# Fitting a nanobody to a Rhodococcus cupin

Our target is a cupin type-2 domain-containing protein from Rhodococcus. The site we are looking at combines beta strands with neighboring loops, and it mixes hydrophobic and charged side chains.

Here is the target: MHGLDFETGRVEFDPLVDTGEFAPHHKGWIEHVTIECGELEIALEGHSYYLGEGDALYFESDVTHAFRNPGRVMTVAYIVMSGGRQLL

And here is our starting nanobody: QVQLQESGGGLVQAGGSLRLSCAASGTIFSFHPMGWYRQAPGKQREWVAGITFNGRTAYADFVKGRFTISRDNAKNTVFLQMNSLKPEDTAVYYCNRAMARGRNREYPWGKGTQVTVSS

Predicted structure:
Amino acid sequence: MHGLDFETGRVEFDPLVDTGEFAPHHKGWIEHVTIECGELEIALEGHSYYLGEGDALYFESDVTHAFRNPGRVMTVAYIVMSGGRQLL
Amino acid sequence: QVQLQESGGGLVQAGGSLRLSCAASGTIFSFHPMGWYRQAPGKQREWVAGITFNGRTAYADFVKGRFTISRDNAKNTVFLQMNSLKPEDTAVYYCNRAMARGRNREYPWGKGTQVTVSS
Repeated sequence: MHGLDFETGRVEFDPLVDTGEFAPHHKGWIEHVTIECGELEIALEGHSYYLGEGDALYFESDVTHAFRNPGRVMTVAYIVMSGGRQLL
Repeated sequence: QVQLQESGGGLVQAGGSLRLSCAASGTIFSFHPMGWYRQAPGKQREWVAGITFNGRTAYADFVKGRFTISRDNAKNTVFLQMNSLKPEDTAVYYCNRAMARGRNREYPWGKGTQVTVSS
């Protein structure tokens, strides 16, 4: 069950997958990516970030972004997406 | 609408060979990484092999060395050359775009092609 402002998912990336670019989310959206196994390339507006096992990255996802598995083994990641600004 | 059509399966004795084909219609998939998957009775569909647009390949450990994936981008066709077949390779074989399950959208699955390997 997903909350309105918070979503968590386990994503399995086949070897060599390239998701292609996702359209920007609304301003204020963020994504937290944690790698359980394998490697993952995260492309953000022309910059690539390479993650391996145990690495994490969070980023504002109001820009064009894409995921790639450049490796030859399956990558398992947990991706938490949250929308909107949090209030104090 | 993308339609995927697998062919080339059949009954073969252990040690034999088959060449599978996957043709796509309704869109051009020549830029997407593609994969072969298989499903044996009572099991979940599993990844077998993948290939990028520019020809990089990867294989599941259980098929390494026996199968070769290739593609003809002009014909929107992906192939799987299967050699040294074992009874354990018996399954329905499917193609699709390489997937990030939960992140990108698969094409509608085709009917697959049955591969049966007798002892």

Every structure and every effect on binding here comes from computation rather than experiment. Numbering runs sequentially along each chain, not by an antibody scheme. Swaps are always in the binder, and we compare each mutant with the incumbent, the best design so far.

## CDR3 and the facing strand and loop

We begin with Ala98→Leu in CDR3. If it is tested, it should come out far ahead of the starting design. The start has no reliably predicted placement, whereas Leu98 settles against target Asp14, Leu16 and Val17. The larger side chain plausibly anchors the nanobody on this loop, and the mutant becomes our incumbent.

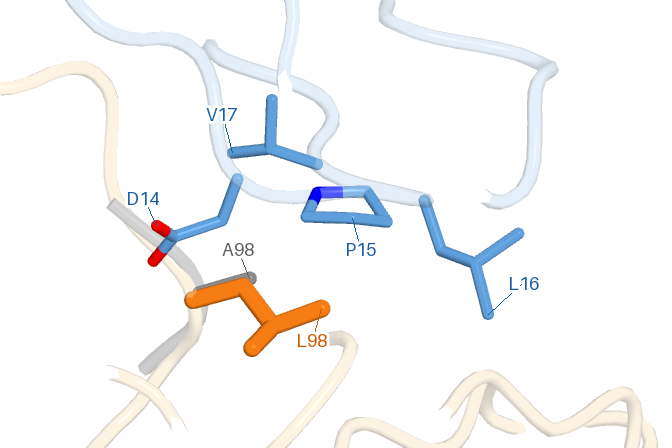
Ala98→Leu, with the old side chain gray, the new one orange, and target Asp14, Pro15, Leu16 and Val17 blue. Here and below, any dashes link polar atoms that lie close in one sampled model; a bond that most other predictions lack is treated as absent in the text.

Next door, Ala100→Val with Arg101→Gly seems to diminish predicted affinity sharply. In the incumbent, Ala100 rests on target Phe13, while Arg101 makes salt bridges to target Glu12 and Asp14 and a backbone hydrogen bond to Glu12. The mutant has no dependable placement. Lost charge pairing may be why, though valine could share the blame.

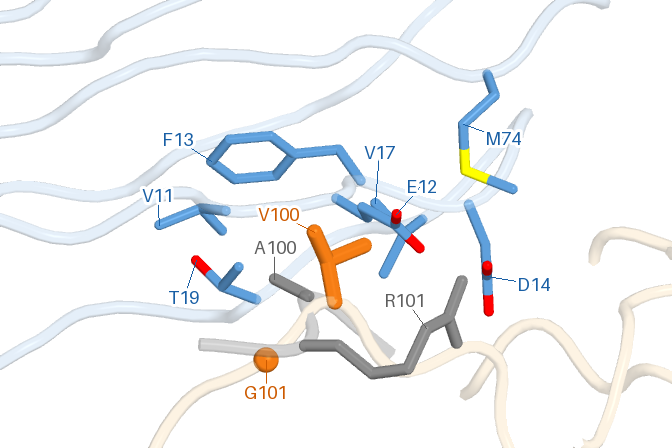
Ala100→Val and Arg101→Gly, laid onto the earlier pose near target Glu12, Phe13 and Asp14.

## CDR2 alongside CDR3

Now take Arg56→Glu in CDR2 and Asn104→Glu in CDR3. Put simply, the pair is predicted to make this binder stick more tightly. Arg56 sits near target Arg68 and Arg72, so glutamate probably relieves repulsion, and it also leans on target Leu16. Asn104 lies against target Phe22, while Glu104 only grazes that ring and Thr19. We carry both swaps forward.

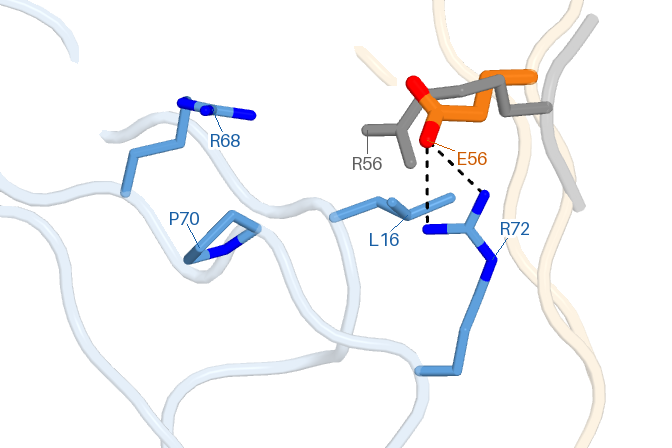
Arg56→Glu near target Leu16, Arg68 and Arg72.

A note on Thr52→Ile in CDR2 with Leu98→Ala: computed binding goes down a long way. Position 52 meets target Leu16 either way. Ala98, however, keeps only target Val17 of leucine's partners, and binder Glu56 slips off Leu16. That fits leucine being an anchor, although two things change here.

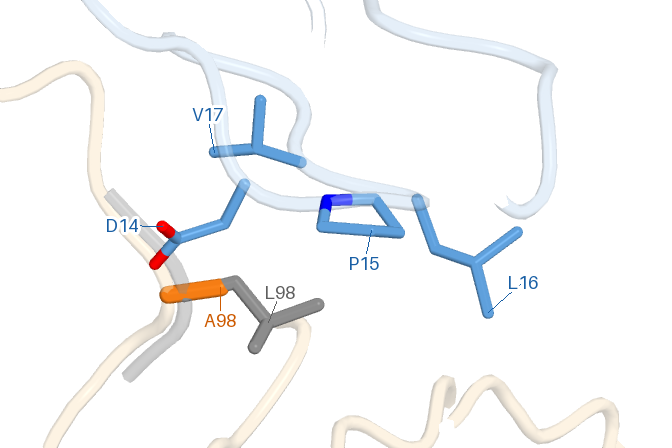
Leu98→Ala beside target Asp14, Leu16 and Val17.

## CDR3 against the target's strands

Where do Ala100→Leu and Arg103→Phe leave us? Predicted affinity is greatly diminished versus the incumbent. Arg103 lies against target Val11, Phe22 and Phe67, with a salt bridge to Glu31 and a hydrogen bond to His65. Phenylalanine can make neither polar link, and instead meets target Thr8, Gly9, Val11 and Leu87. Leu100 adds target Val11 and Thr19 to its Phe13 contact, apparently without compensating.

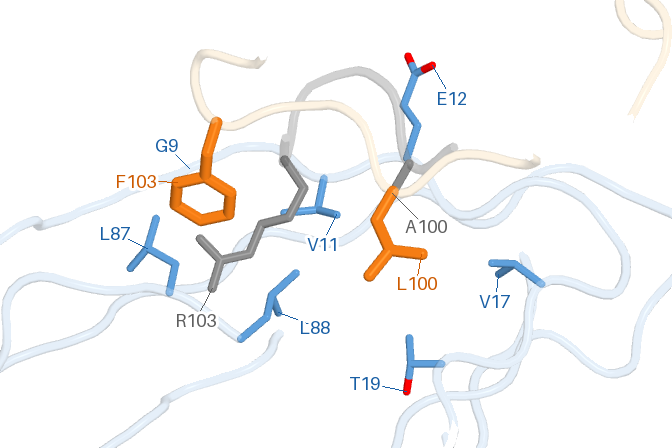
Arg103→Phe and Ala100→Leu near target Gly9, Val11, Thr19 and Leu87, with the old binder laid onto the new pose.

Think of Arg101→Gly with Arg103→Asn as a large downgrade to modelled binding. Gly101 keeps the backbone bond to target Glu12 but loses the salt bridges, and Asn103 finds no lasting partner. Binder Glu56 also leaves target Leu16. Binder Arg105 now reaches target Phe22 and the backbone of Thr19 and Glu21, which looks like a poor exchange.

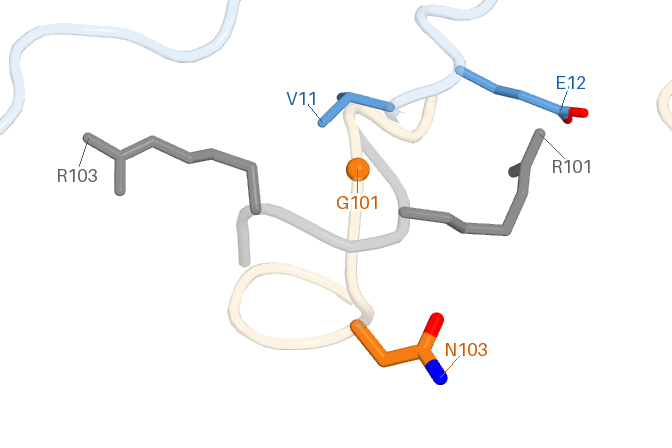
Arg103→Asn and Arg101→Gly near target Val11 and Glu12, with the old binder laid onto the new pose.

If Thr52→Asn with Arg103→Tyr is tested, we expect it to come out ahead of the incumbent. Tyr103 gives up the salt bridge but hydrogen-bonds to target Glu31 and His65, and its ring nestles among Val11, Phe22, Glu31, Phe67 and Ile79. A ring with a polar tip seems to suit this mixed pocket, though we cannot separate the two swaps.

Asn52 only brushes target Leu16, where threonine sits snugly. Elsewhere, binder Trp47 gains target Met74, binder Glu104 gains Phe22, and binder Glu56 loses Leu16. This mutant is the new incumbent.

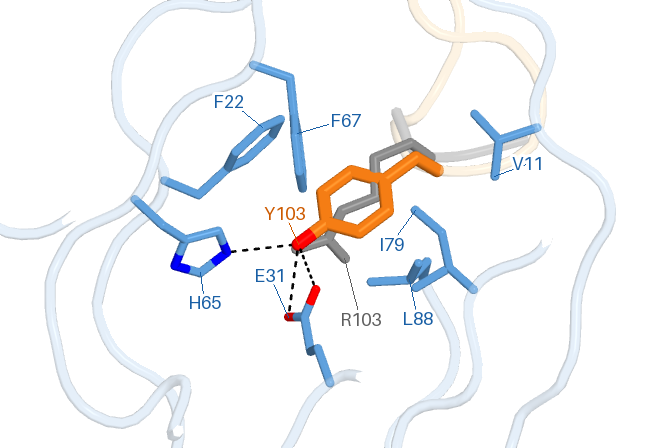
Arg103→Tyr among target Val11, Phe22, Glu31, His65, Phe67 and Ile79.

One residue back, Gly102→Tyr seems to cut predicted affinity severely. Glycine just skims target Arg10, Val11 and Leu88. The new ring presses on target Val11 and Met81, but binder Tyr103 loses Val11 and its hydrogen bond to His65. The added bulk probably disturbs its neighbor.

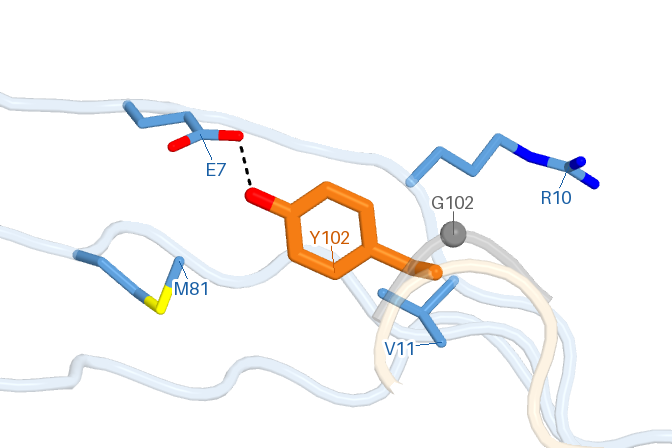
Gly102→Tyr beside target Arg10, Val11 and Met81.

## Across the CDR2 and CDR3 surfaces

Now consider Glu56→Leu with Met99→Arg in CDR3. Put simply, they make the modelled binder stick less tightly. In this incumbent, Glu56 forms a salt bridge with target Arg72, which leucine trades for contact with Leu16. Position 99 keeps its backbone bonds to target Asp14. Binder Arg101 gains packing against Glu12, and binder Trp47 loses Met74. The missing salt bridge is a plausible cause, but it is not isolated.

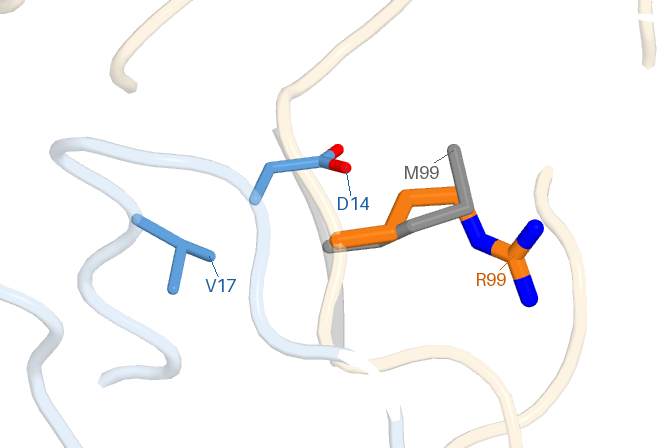
Met99→Arg near target Asp14 and Val17.

A note on Gly50→Asp in CDR2: predicted binding goes down steeply. Glycine lightly touches target Leu16, and aspartate grazes Asp14 and Pro15 as well. Binder Ala58 gains target Pro15, but binder Leu98 loses Leu16 and binder Met99 loses its bonds to Asp14. Crowding, or one acid approaching another, may unsettle the grip on this loop.

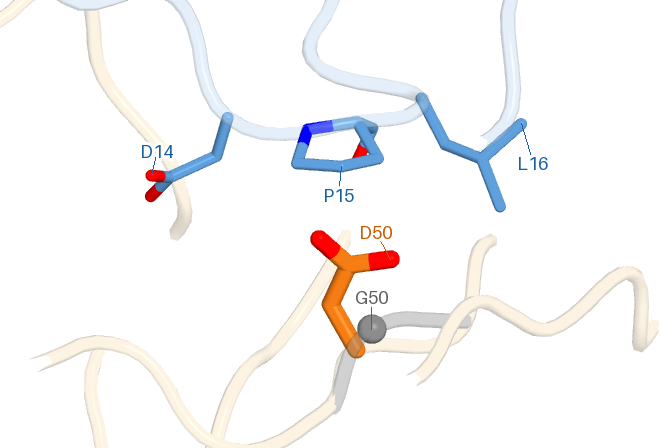
Gly50→Asp beside target Asp14, Pro15 and Leu16.

And the status of Gly102→Ser? Computed affinity is diminished versus the incumbent. Serine still skims target Arg10 and Val11, and only a faint touch on Leu88 disappears. The contacts don't really explain this loss.

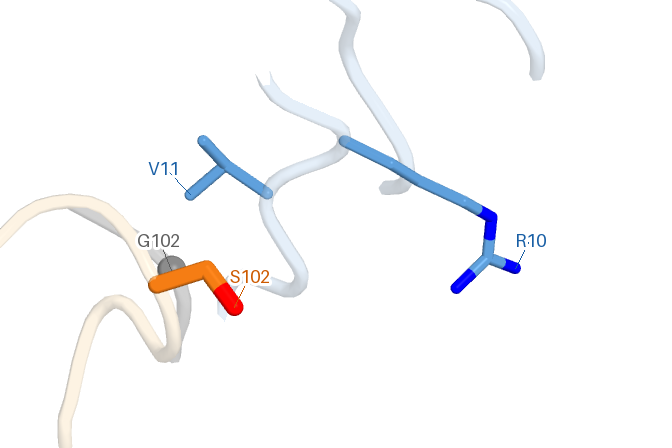
Gly102→Ser near target Arg10 and Val11.

Think of Gly50→Ile with Tyr103→Phe as a major downgrade to predicted binding. Without the hydroxyl, position 103 loses its hydrogen bonds to target Glu31 and His65 and keeps only Val11 and Ile79. Ile50 presses against target Pro15 and Leu16, while binder Trp47 loses Asp14 and binder Ala58 loses Leu16. Either swap could be responsible.

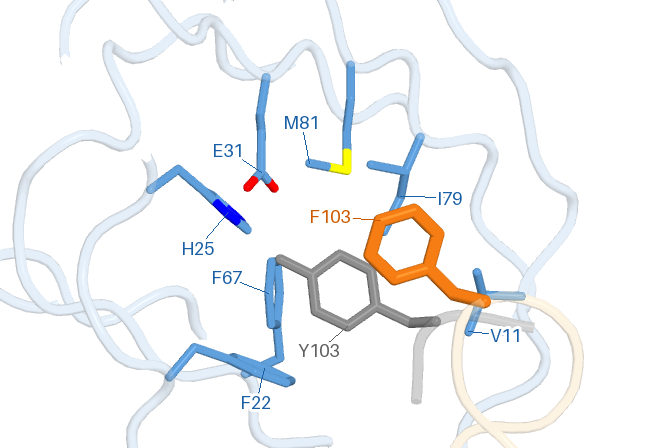
Tyr103→Phe among target Val11, Phe22, Glu31, Phe67 and Ile79.

If Asn52→Met with Glu56→Phe is tested, it is expected to finish far behind the incumbent. The whole nanobody sits differently. In place of the light touch on target Leu16 and the bridge to Arg72, Met52 meets target Phe13, Thr19, Phe22 and Phe67, and Phe56 meets Phe22, Ser61 and His65. These greasy side chains may draw CDR2 toward the patch that CDR3 otherwise occupies.

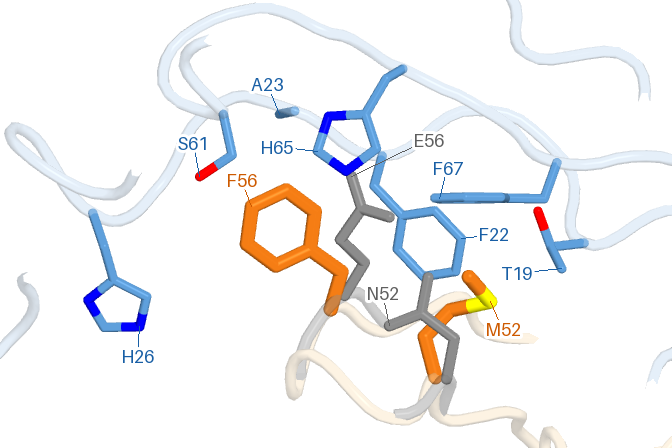
Glu56→Phe and Asn52→Met near target Thr19, Phe22, Ser61, His65 and Phe67, with the old binder laid onto the new pose.

## The rim of the interface

Phe53→Tyr in CDR2, together with Glu104→Leu, seems to diminish modelled affinity. Phe53 has no stable partner, whereas tyrosine hydrogen-bonds to target Asp18. Position 104 stays on target Phe22, and binder Arg101 and Tyr103 add packing against target Glu12 and Met81, respectively. These contacts leave the decline unexplained.

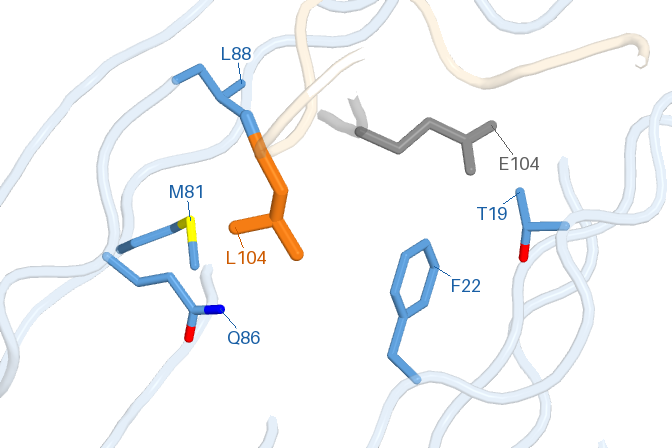
Glu104→Leu near target Thr19, Phe22 and Met81.

Put simply, Glu104→Asn is predicted to make this binder stick about as before, so we keep the incumbent. Both side chains lie on target Phe22, and the charge appears dispensable. That hints that Arg56→Glu drives the earlier paired gain, although the background has since changed.

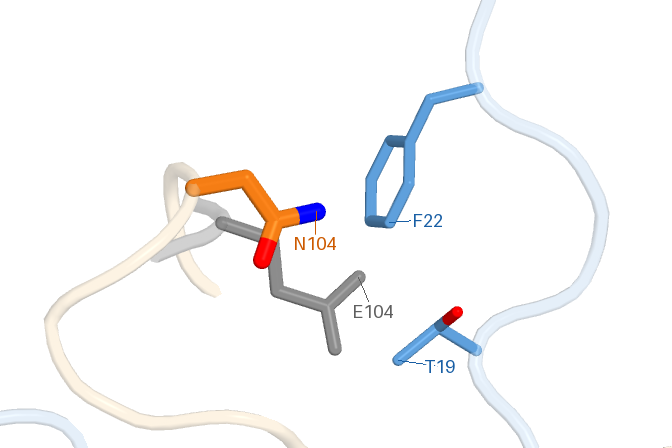
Glu104→Asn beside target Thr19 and Phe22.

A note on Ile28→Thr in CDR1 with Arg105→Pro in CDR3: computed binding stays roughly put. Neither position holds a consistent target contact before or after, which probably explains the tolerance. The incumbent stands.

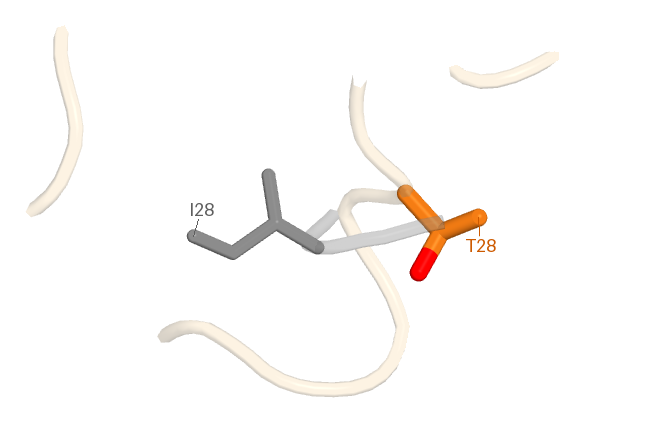
Ile28→Thr, with no target residue close enough to draw.

## The whole interface

Our best design carries Thr52→Asn, Arg56→Glu, Ala98→Leu, Arg103→Tyr and Asn104→Glu. It has a confidently modelled interface and is predicted to bind far better than the start.

Here is its sequence: QVQLQESGGGLVQAGGSLRLSCAASGTIFSFHPMGWYRQAPGKQREWVAGINFNGETAYADFVKGRFTISRDNAKNTVFLQMNSLKPEDTAVYYCNRLMARGYEREYPWGKGTQVTVSS

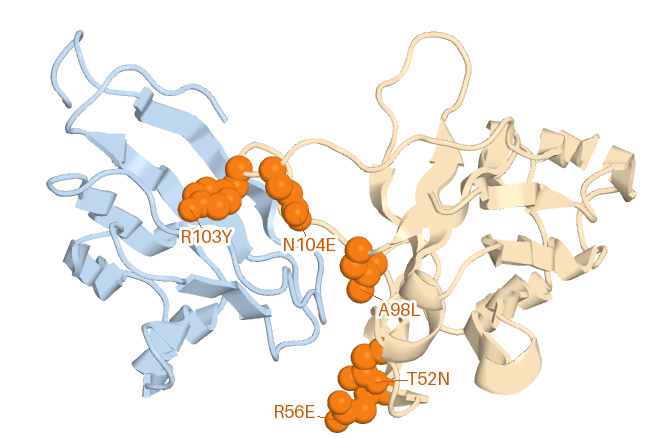
The final complex, with the target pale blue, the binder pale orange, and side chains that differ from the start as orange spheres.

So what does this target want? Along its stretch from Glu12 to Val17, the predictions favor a hydrophobic leucine at binder position 98, backbone hydrogen bonds from 99 and 101, and a positive Arg101 facing the acids. Binder Ala100 covers target Phe13, with binder Pro33, Tyr37, Trp47 and Ala58 supporting the hold on the loop. At 103, they favor tyrosine, which both packs and hydrogen-bonds to target Glu31 and His65. At 56, they favor an acid facing target Arg72.

They also favor keeping glycine at 50 and 102, while 28 and 105 look tolerant and 104 accepts glutamate or asparagine. They argue against shrinking Leu98, stripping the side chain from Arg101, removing the polar tip at 103 or making 52 and 56 greasy, though those warnings rest largely on paired swaps. And be wary of a new contact that costs the binder one it already has.